# Fitting a minibinder to a DUF4219 protein

How does a binder cover a greasy surface that has charged groups right beside it? This site on a DUF4219 domain-containing protein from *Pseudogymnoascus* mixes isoleucine, leucine and tryptophan with arginine, lysine and aspartate. Burying hydrocarbon is generally favorable, but taking water away from a charge is costly unless a partner replaces it.

The target sequence: MSPIPPQYSIYKLKNPDNFEEWRSQLQAILLITDPDAWDTVALGVETLKERDLPPRDYDRSSKIALGWMLLTMEPSKRGSYRQMKNPNELMRLLFSHFTTKFTVWGSFEDFIGEAEA

The starting binder, a helical minibinder of 71 residues: MTFSEKMAEKYQTKTSEEKEAILAGKKGLRAAAIYSRDNTTDEEERETYDFLIDVSTQNIEVLEAVIAAEQ

All structures and binding outcomes here are computational predictions, and none has been measured. Each design makes one edit to the parent, meaning the best binder so far, and the edit is carried forward only if it improves on that parent.

## 1. p.Gly25Ala

Does p.Gly25Ala improve binding, or is it a liability? Neither; it is predicted to be neutral. In the binder's second helix, Gly25 only grazes target Tyr8 and Ile32, and alanine just brushes Ile32. The added methyl group seems to bury too little surface to matter.

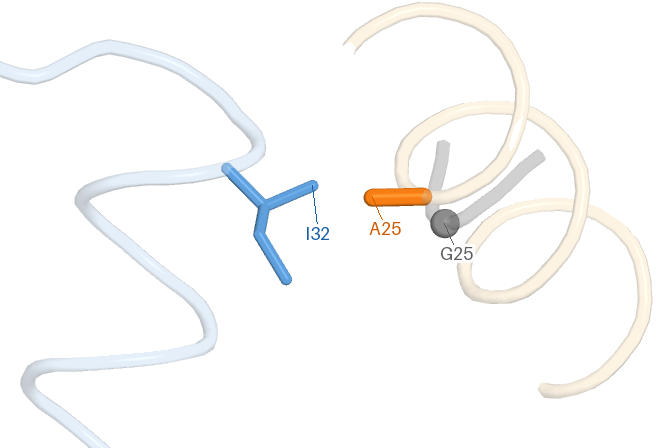
The p.Gly25Ala edit beside target Ile32, with the old side chain in gray, the new one in orange and target residues in blue. The close-ups each come from a single predicted structure, whose polar contacts are dashed; the description keeps to bonds found in a majority of the models.

## 2. p.Leu52Lys

Is the p.Leu52Lys variant a weaker or stronger partner for the target? Far weaker, by prediction. Leu52, in the binder's third helix, rests against target Ile64, Gly67 and Trp68. The lysine variant cannot be placed reliably on the target, so its contacts are unknown. A likely explanation is that this nonpolar patch offers nothing to compensate a buried charge.

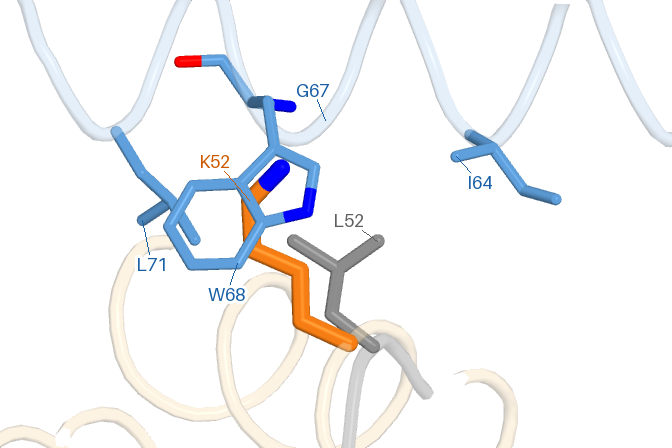
The p.Leu52Lys variant laid onto the parent's pose, with target Ile64, Gly67, Trp68 and Leu71.

## 3. p.Gly28Ala

Does p.Gly28Ala render the binder less effective? No; it is modelled as about equally effective. Glycine and alanine at this second-helix position both make only glancing contact with target Tyr8. Alanine generally suits a helix better, but no benefit shows here.

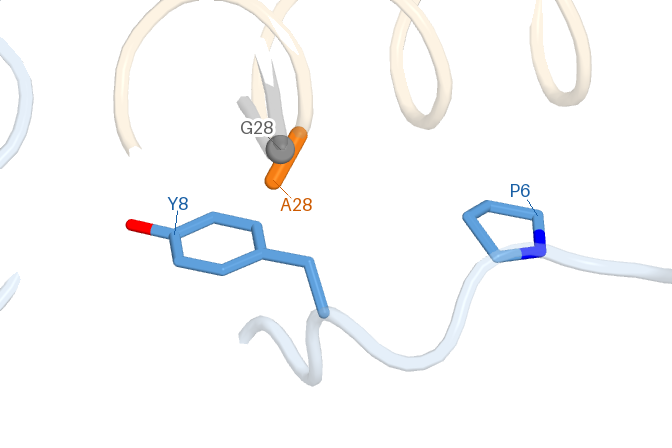
The p.Gly28Ala edit with target Pro6 and Tyr8.

## 4. p.Glu45Thr

If we introduce p.Glu45Thr, should we expect the binder to improve? No, expect no meaningful change. Glu45, in the binder's third helix, lies against target Leu71 and forms a salt bridge with Arg78. The shorter, uncharged threonine hardly reaches either. The bridge may be worth little overall, as is common where water competes for both charges.

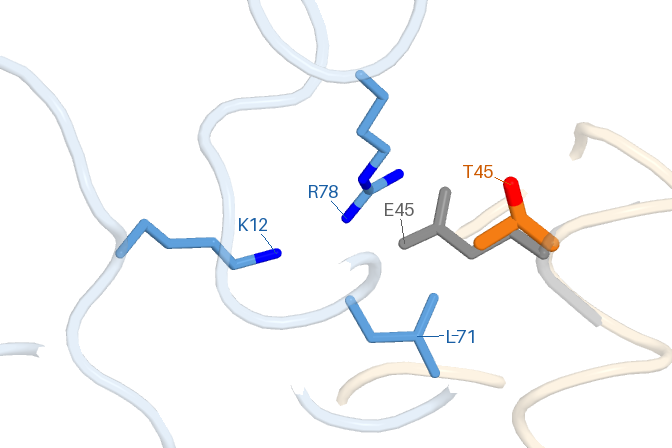
The p.Glu45Thr edit with target Lys12, Leu71 and Arg78.

## 5. p.Lys6Tyr

Does p.Lys6Tyr improve binding, or is it a liability? It improves predicted binding, and this design becomes the parent. Lys6, in the binder's first helix, forms salt bridges with target Asp34 and Asp36, but also sits near the positive Arg56. Tyrosine gives up those bridges and lies against target Pro35 and Arg56. Replacing charge repulsion with a broad ring surface plausibly outweighs the loss.

Other contacts rearrange and may contribute. Binder Phe3 moves from target Asp34 to Pro35, binder Leu29 gains target Ile32, and binder Val55 gains target Arg60. Meanwhile, binder Lys10 and Lys26 lose their packing against target Pro35 and Ile32, respectively.

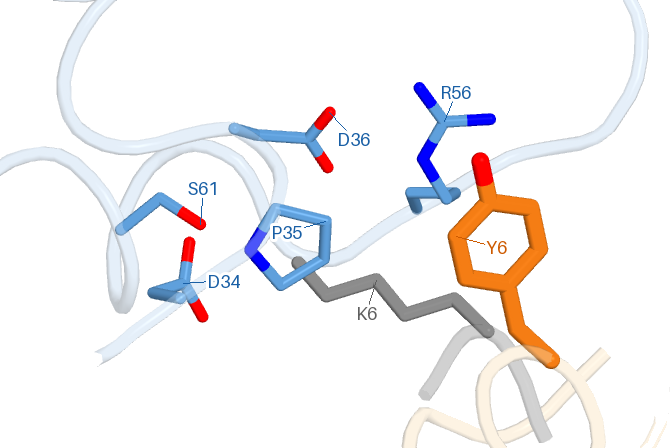
The p.Lys6Tyr edit with target Asp34, Pro35, Asp36, Arg56 and Ser61.

## 6. p.Ile22Leu

Is the p.Ile22Leu variant a weaker or stronger partner? Weaker, the prediction suggests. Neither residue at this second-helix position keeps a consistent contact with the target. Elsewhere, binder Tyr6 gains a hydrogen bond to target Arg56, while binder Phe3 loses target Pro35. The changed branching may disturb the binder's own packing, but the contacts do not clearly explain the decline.

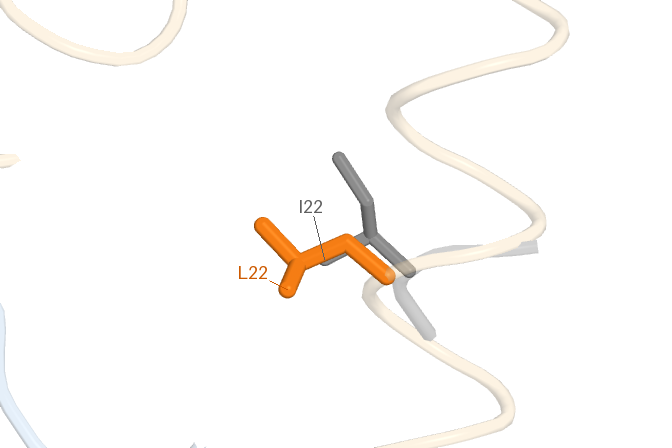
The p.Ile22Leu edit, with no target residue near enough to draw.

## 7. p.Glu44Asp

Does p.Glu44Asp make the binder less effective? No; computed binding is about the same. Both acids form a salt bridge from the binder's third helix to target Arg82, and binder Lys26 also regains its packing against target Ile32. The flexible arginine can probably accommodate a shorter partner.

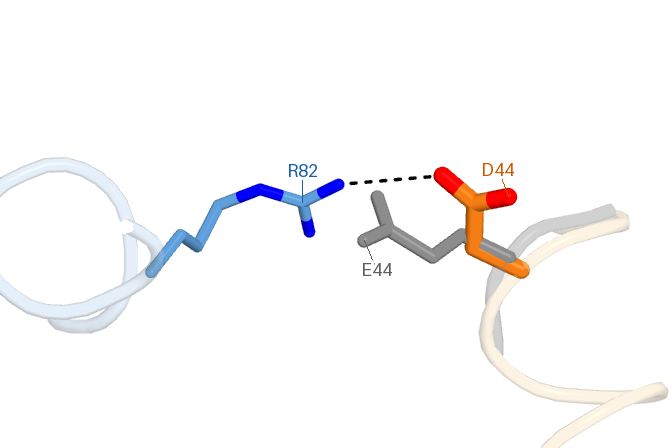
The p.Glu44Asp edit with target Arg82.

## 8. p.Val55Asn

If we introduce p.Val55Asn, should we expect an improvement? No, expect a large decline. Val55, in the binder's third helix, nestles against target Arg60 and Ile64. Asparagine still meets Ile64 and makes a hydrogen bond to Arg60. That bond probably cannot repay the cost of stripping water from an amide beside a nonpolar side chain. Asparagine is also a poor helix former.

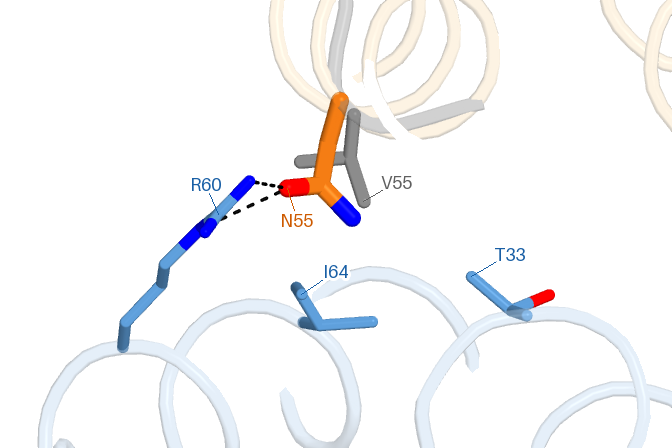
The p.Val55Asn edit with target Thr33, Arg60 and Ile64.

## 9. p.Tyr49Leu

Does p.Tyr49Leu help binding, or is it a liability? It's predicted to be a serious liability. Tyrosine and leucine both reach target Leu71 from the binder's third helix, so the contacts alone do not explain the drop. The aromatic ring may fill space or support its neighbors in a way that leucine cannot.

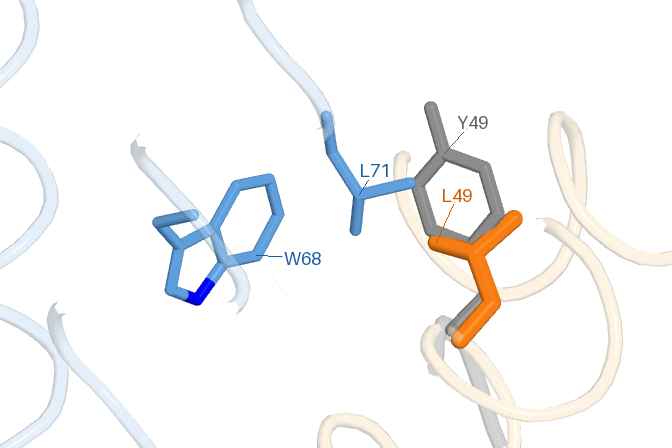
The p.Tyr49Leu edit with target Trp68 and Leu71.

## 10. p.Val55Leu

Is the p.Val55Leu variant a weaker or stronger partner? Weaker, as modelled. Leucine keeps valine's contacts with target Arg60 and Ile64, but nearby binder Phe51 loses its hold on Ile64. New contact between binder Lys10 and target Pro35, and a hydrogen bond from binder Asn59 to target Arg60, do not rescue the design. Taken with the larger drop for asparagine, this suggests that position 55 needs a side chain both nonpolar and compact.

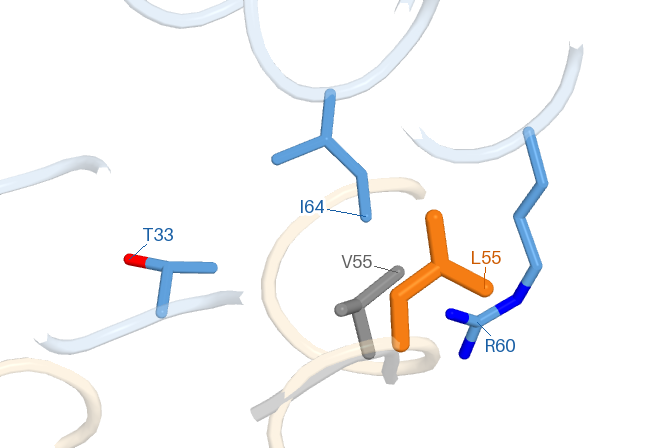
The p.Val55Leu edit with target Thr33, Arg60 and Ile64.

## 11. p.Ala32Leu

Does p.Ala32Leu render the binder less effective? No; it is predicted to be about as effective. Ala32, in the binder's second helix, touches target Tyr8, whereas leucine reaches Ile10 and Leu71. Binder Ser36 also gains target Leu71, and target Arg82 exchanges binder Glu44 for Asp42 and Glu45. However, binder Tyr6 and Ala33 lose target Arg56 and Trp68, respectively. Gains and losses appear to cancel.

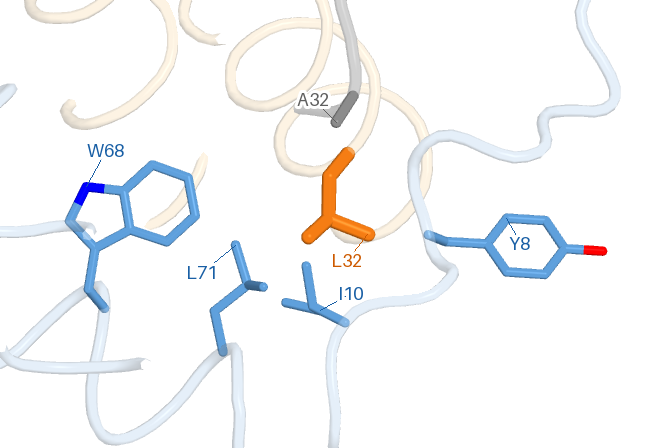
The p.Ala32Leu edit with target Tyr8, Ile10, Trp68 and Leu71.

## 12. p.Lys14Phe

Should we expect p.Lys14Phe to improve the binder? No, expect a decline. Position 14 lies in a binder loop, where neither side chain steadily engages the target. Binder Lys26 regains packing against target Ile32, which does not account for the result. An oily ring may simply suit this loop less well than a water-loving lysine.

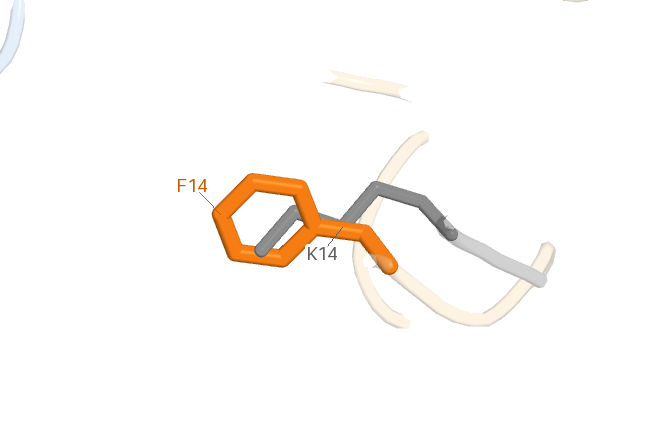
The p.Lys14Phe edit, with no target residue near enough to draw.

## 13. p.Lys26Leu

Does p.Lys26Leu improve binding, or is it a liability? It improves computed binding, and the edit joins p.Lys6Tyr in the new parent. Lys26, in the binder's second helix, forms a hydrogen bond with the backbone of target Ile32. Leucine instead presses against that residue, plausibly covering nonpolar surface without the cost of partly burying a charge.

The binder also shifts on the target, so the gain may not be purely local. Binder Phe3 now meets target Asp34 and Arg60, and binder Tyr6 forms a hydrogen bond with target Asp36. Both leave target Pro35, and binder Ala33 leaves target Trp68.

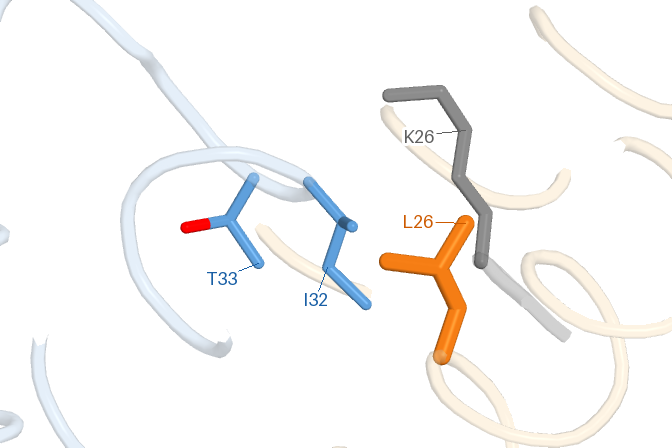
The p.Lys26Leu edit with target Ile32 and Thr33.

## 14. p.Leu29Phe

Is the p.Leu29Phe variant a weaker or stronger partner? Apparently neither, in the prediction. Leu29, in the binder's second helix, sits among target Ile29, Ile32 and Trp68. Phenylalanine keeps these neighbors and adds target Thr33. The patch seems to have room for a ring, though leucine may already cover what matters.

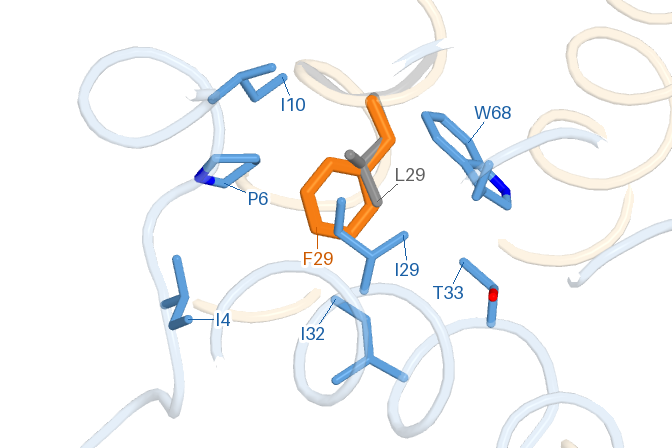
The p.Leu29Phe edit with nearby target residues, including Ile29, Ile32, Thr33 and Trp68.

## 15. p.Ser36Ile

Does p.Ser36Ile leave the binder less effective? No; modelled binding is essentially unchanged. Both serine and isoleucine contact target Leu71 from the binder's second helix, but the variant loses a hydrogen bond between binder Tyr49 and target Arg78. That loss may offset any benefit from the extra hydrocarbon.

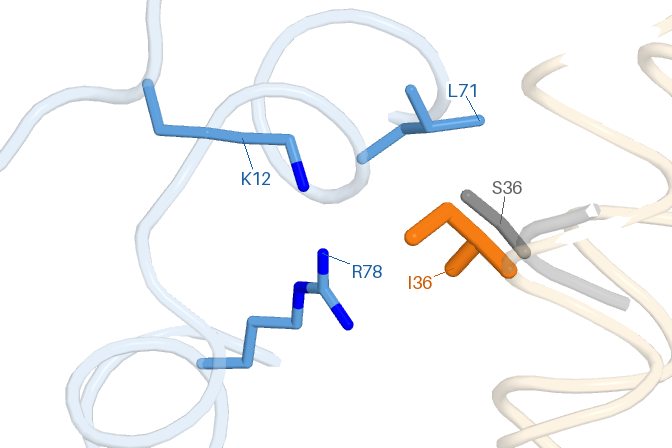
The p.Ser36Ile edit with target Lys12, Leu71 and Arg78.

## 16. p.Thr48Leu

If we introduce p.Thr48Leu, should the binder improve? No, expect no real change. In this parent, Thr48 in the third helix only skims target Gly67, while leucine settles against Lys63 and Gly67. Binder Phe51 gains target Arg60, binder Leu52 trades target Leu71 for Ile64, and binder Tyr49 loses its hydrogen bond to target Arg78. The larger residue seems to redistribute contact without improving the fit.

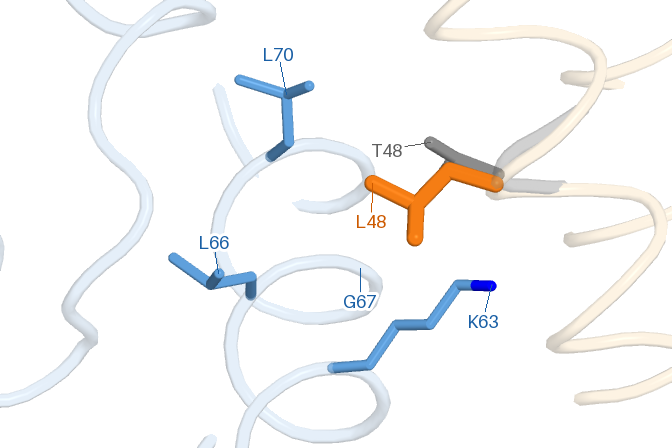
The p.Thr48Leu edit with target Lys63, Leu66, Gly67 and Leu70.

## 17. p.Glu44Ser

Does p.Glu44Ser improve binding, or is it a liability? Neither; the prediction is neutral. In this parent, binder Glu44 makes only marginal contact with target Arg82, Gln83 and Lys85. Serine just grazes Arg82, while binder Glu45 gains packing against target Arg78. Since aspartate is also tolerated, position 44 probably contributes little.

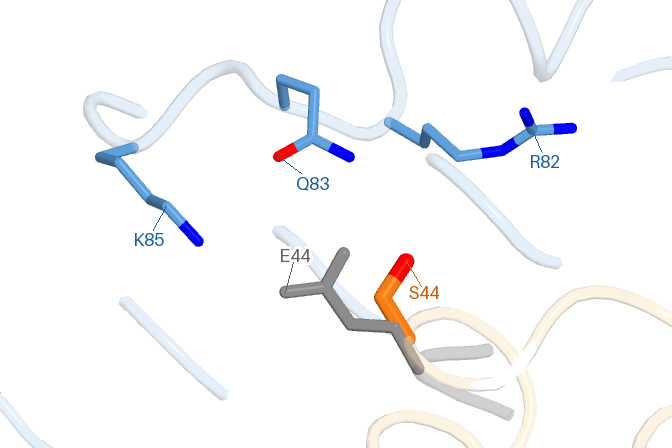
The p.Glu44Ser edit with target Arg82, Gln83 and Lys85.

## Which design comes out best?

Design 13, carrying p.Lys6Tyr and p.Lys26Leu, is the best overall and is predicted to bind far better than the starting binder. Its interface is modelled with confidence.

Its sequence: MTFSEYMAEKYQTKTSEEKEAILAGLKGLRAAAIYSRDNTTDEEERETYDFLIDVSTQNIEVLEAVIAAEQ

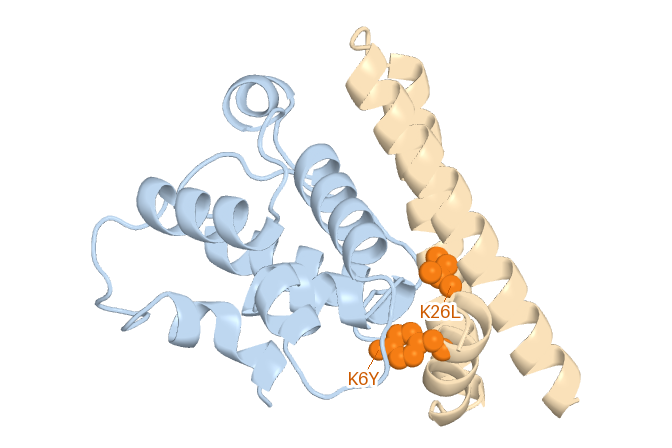
The whole final complex, with the target in pale blue, the binder in pale orange and the side chains that differ from the start as orange spheres.

## What does this target want from a binder?

The predictions favor a closely fitted nonpolar face on the binder's third helix. Leu52 covers target Gly67, Trp68 and Leu71, while compact Val55 and its neighbor Phe51 cover target Ile64. Binder Tyr49 rests on target Leu71 and, in the final design, forms a hydrogen bond with Arg78. Lysine at 52, asparagine at 55 and leucine at 49 bring the largest predicted losses, and even leucine at 55 hurts.

Both gains come from replacing a binder lysine with an uncharged residue, even though each lysine makes polar bonds to the target. Tyrosine suits position 6, beside the opposite charges of target Asp36 and Arg56, and leucine suits position 26, against target Ile32. Nearby, binder position 29 accepts either leucine or phenylalanine.

The predictions are largely indifferent to removing the acid at binder position 44 or 45, or to adding bulk at 25, 28, 32, 36 or 48. They disfavor leucine at 22 and phenylalanine at 14, although neither steadily touches the target. Overall, they favor preserving the shape of the nonpolar center, keeping charges and amides out of it, and avoiding a positive charge next to target Arg56.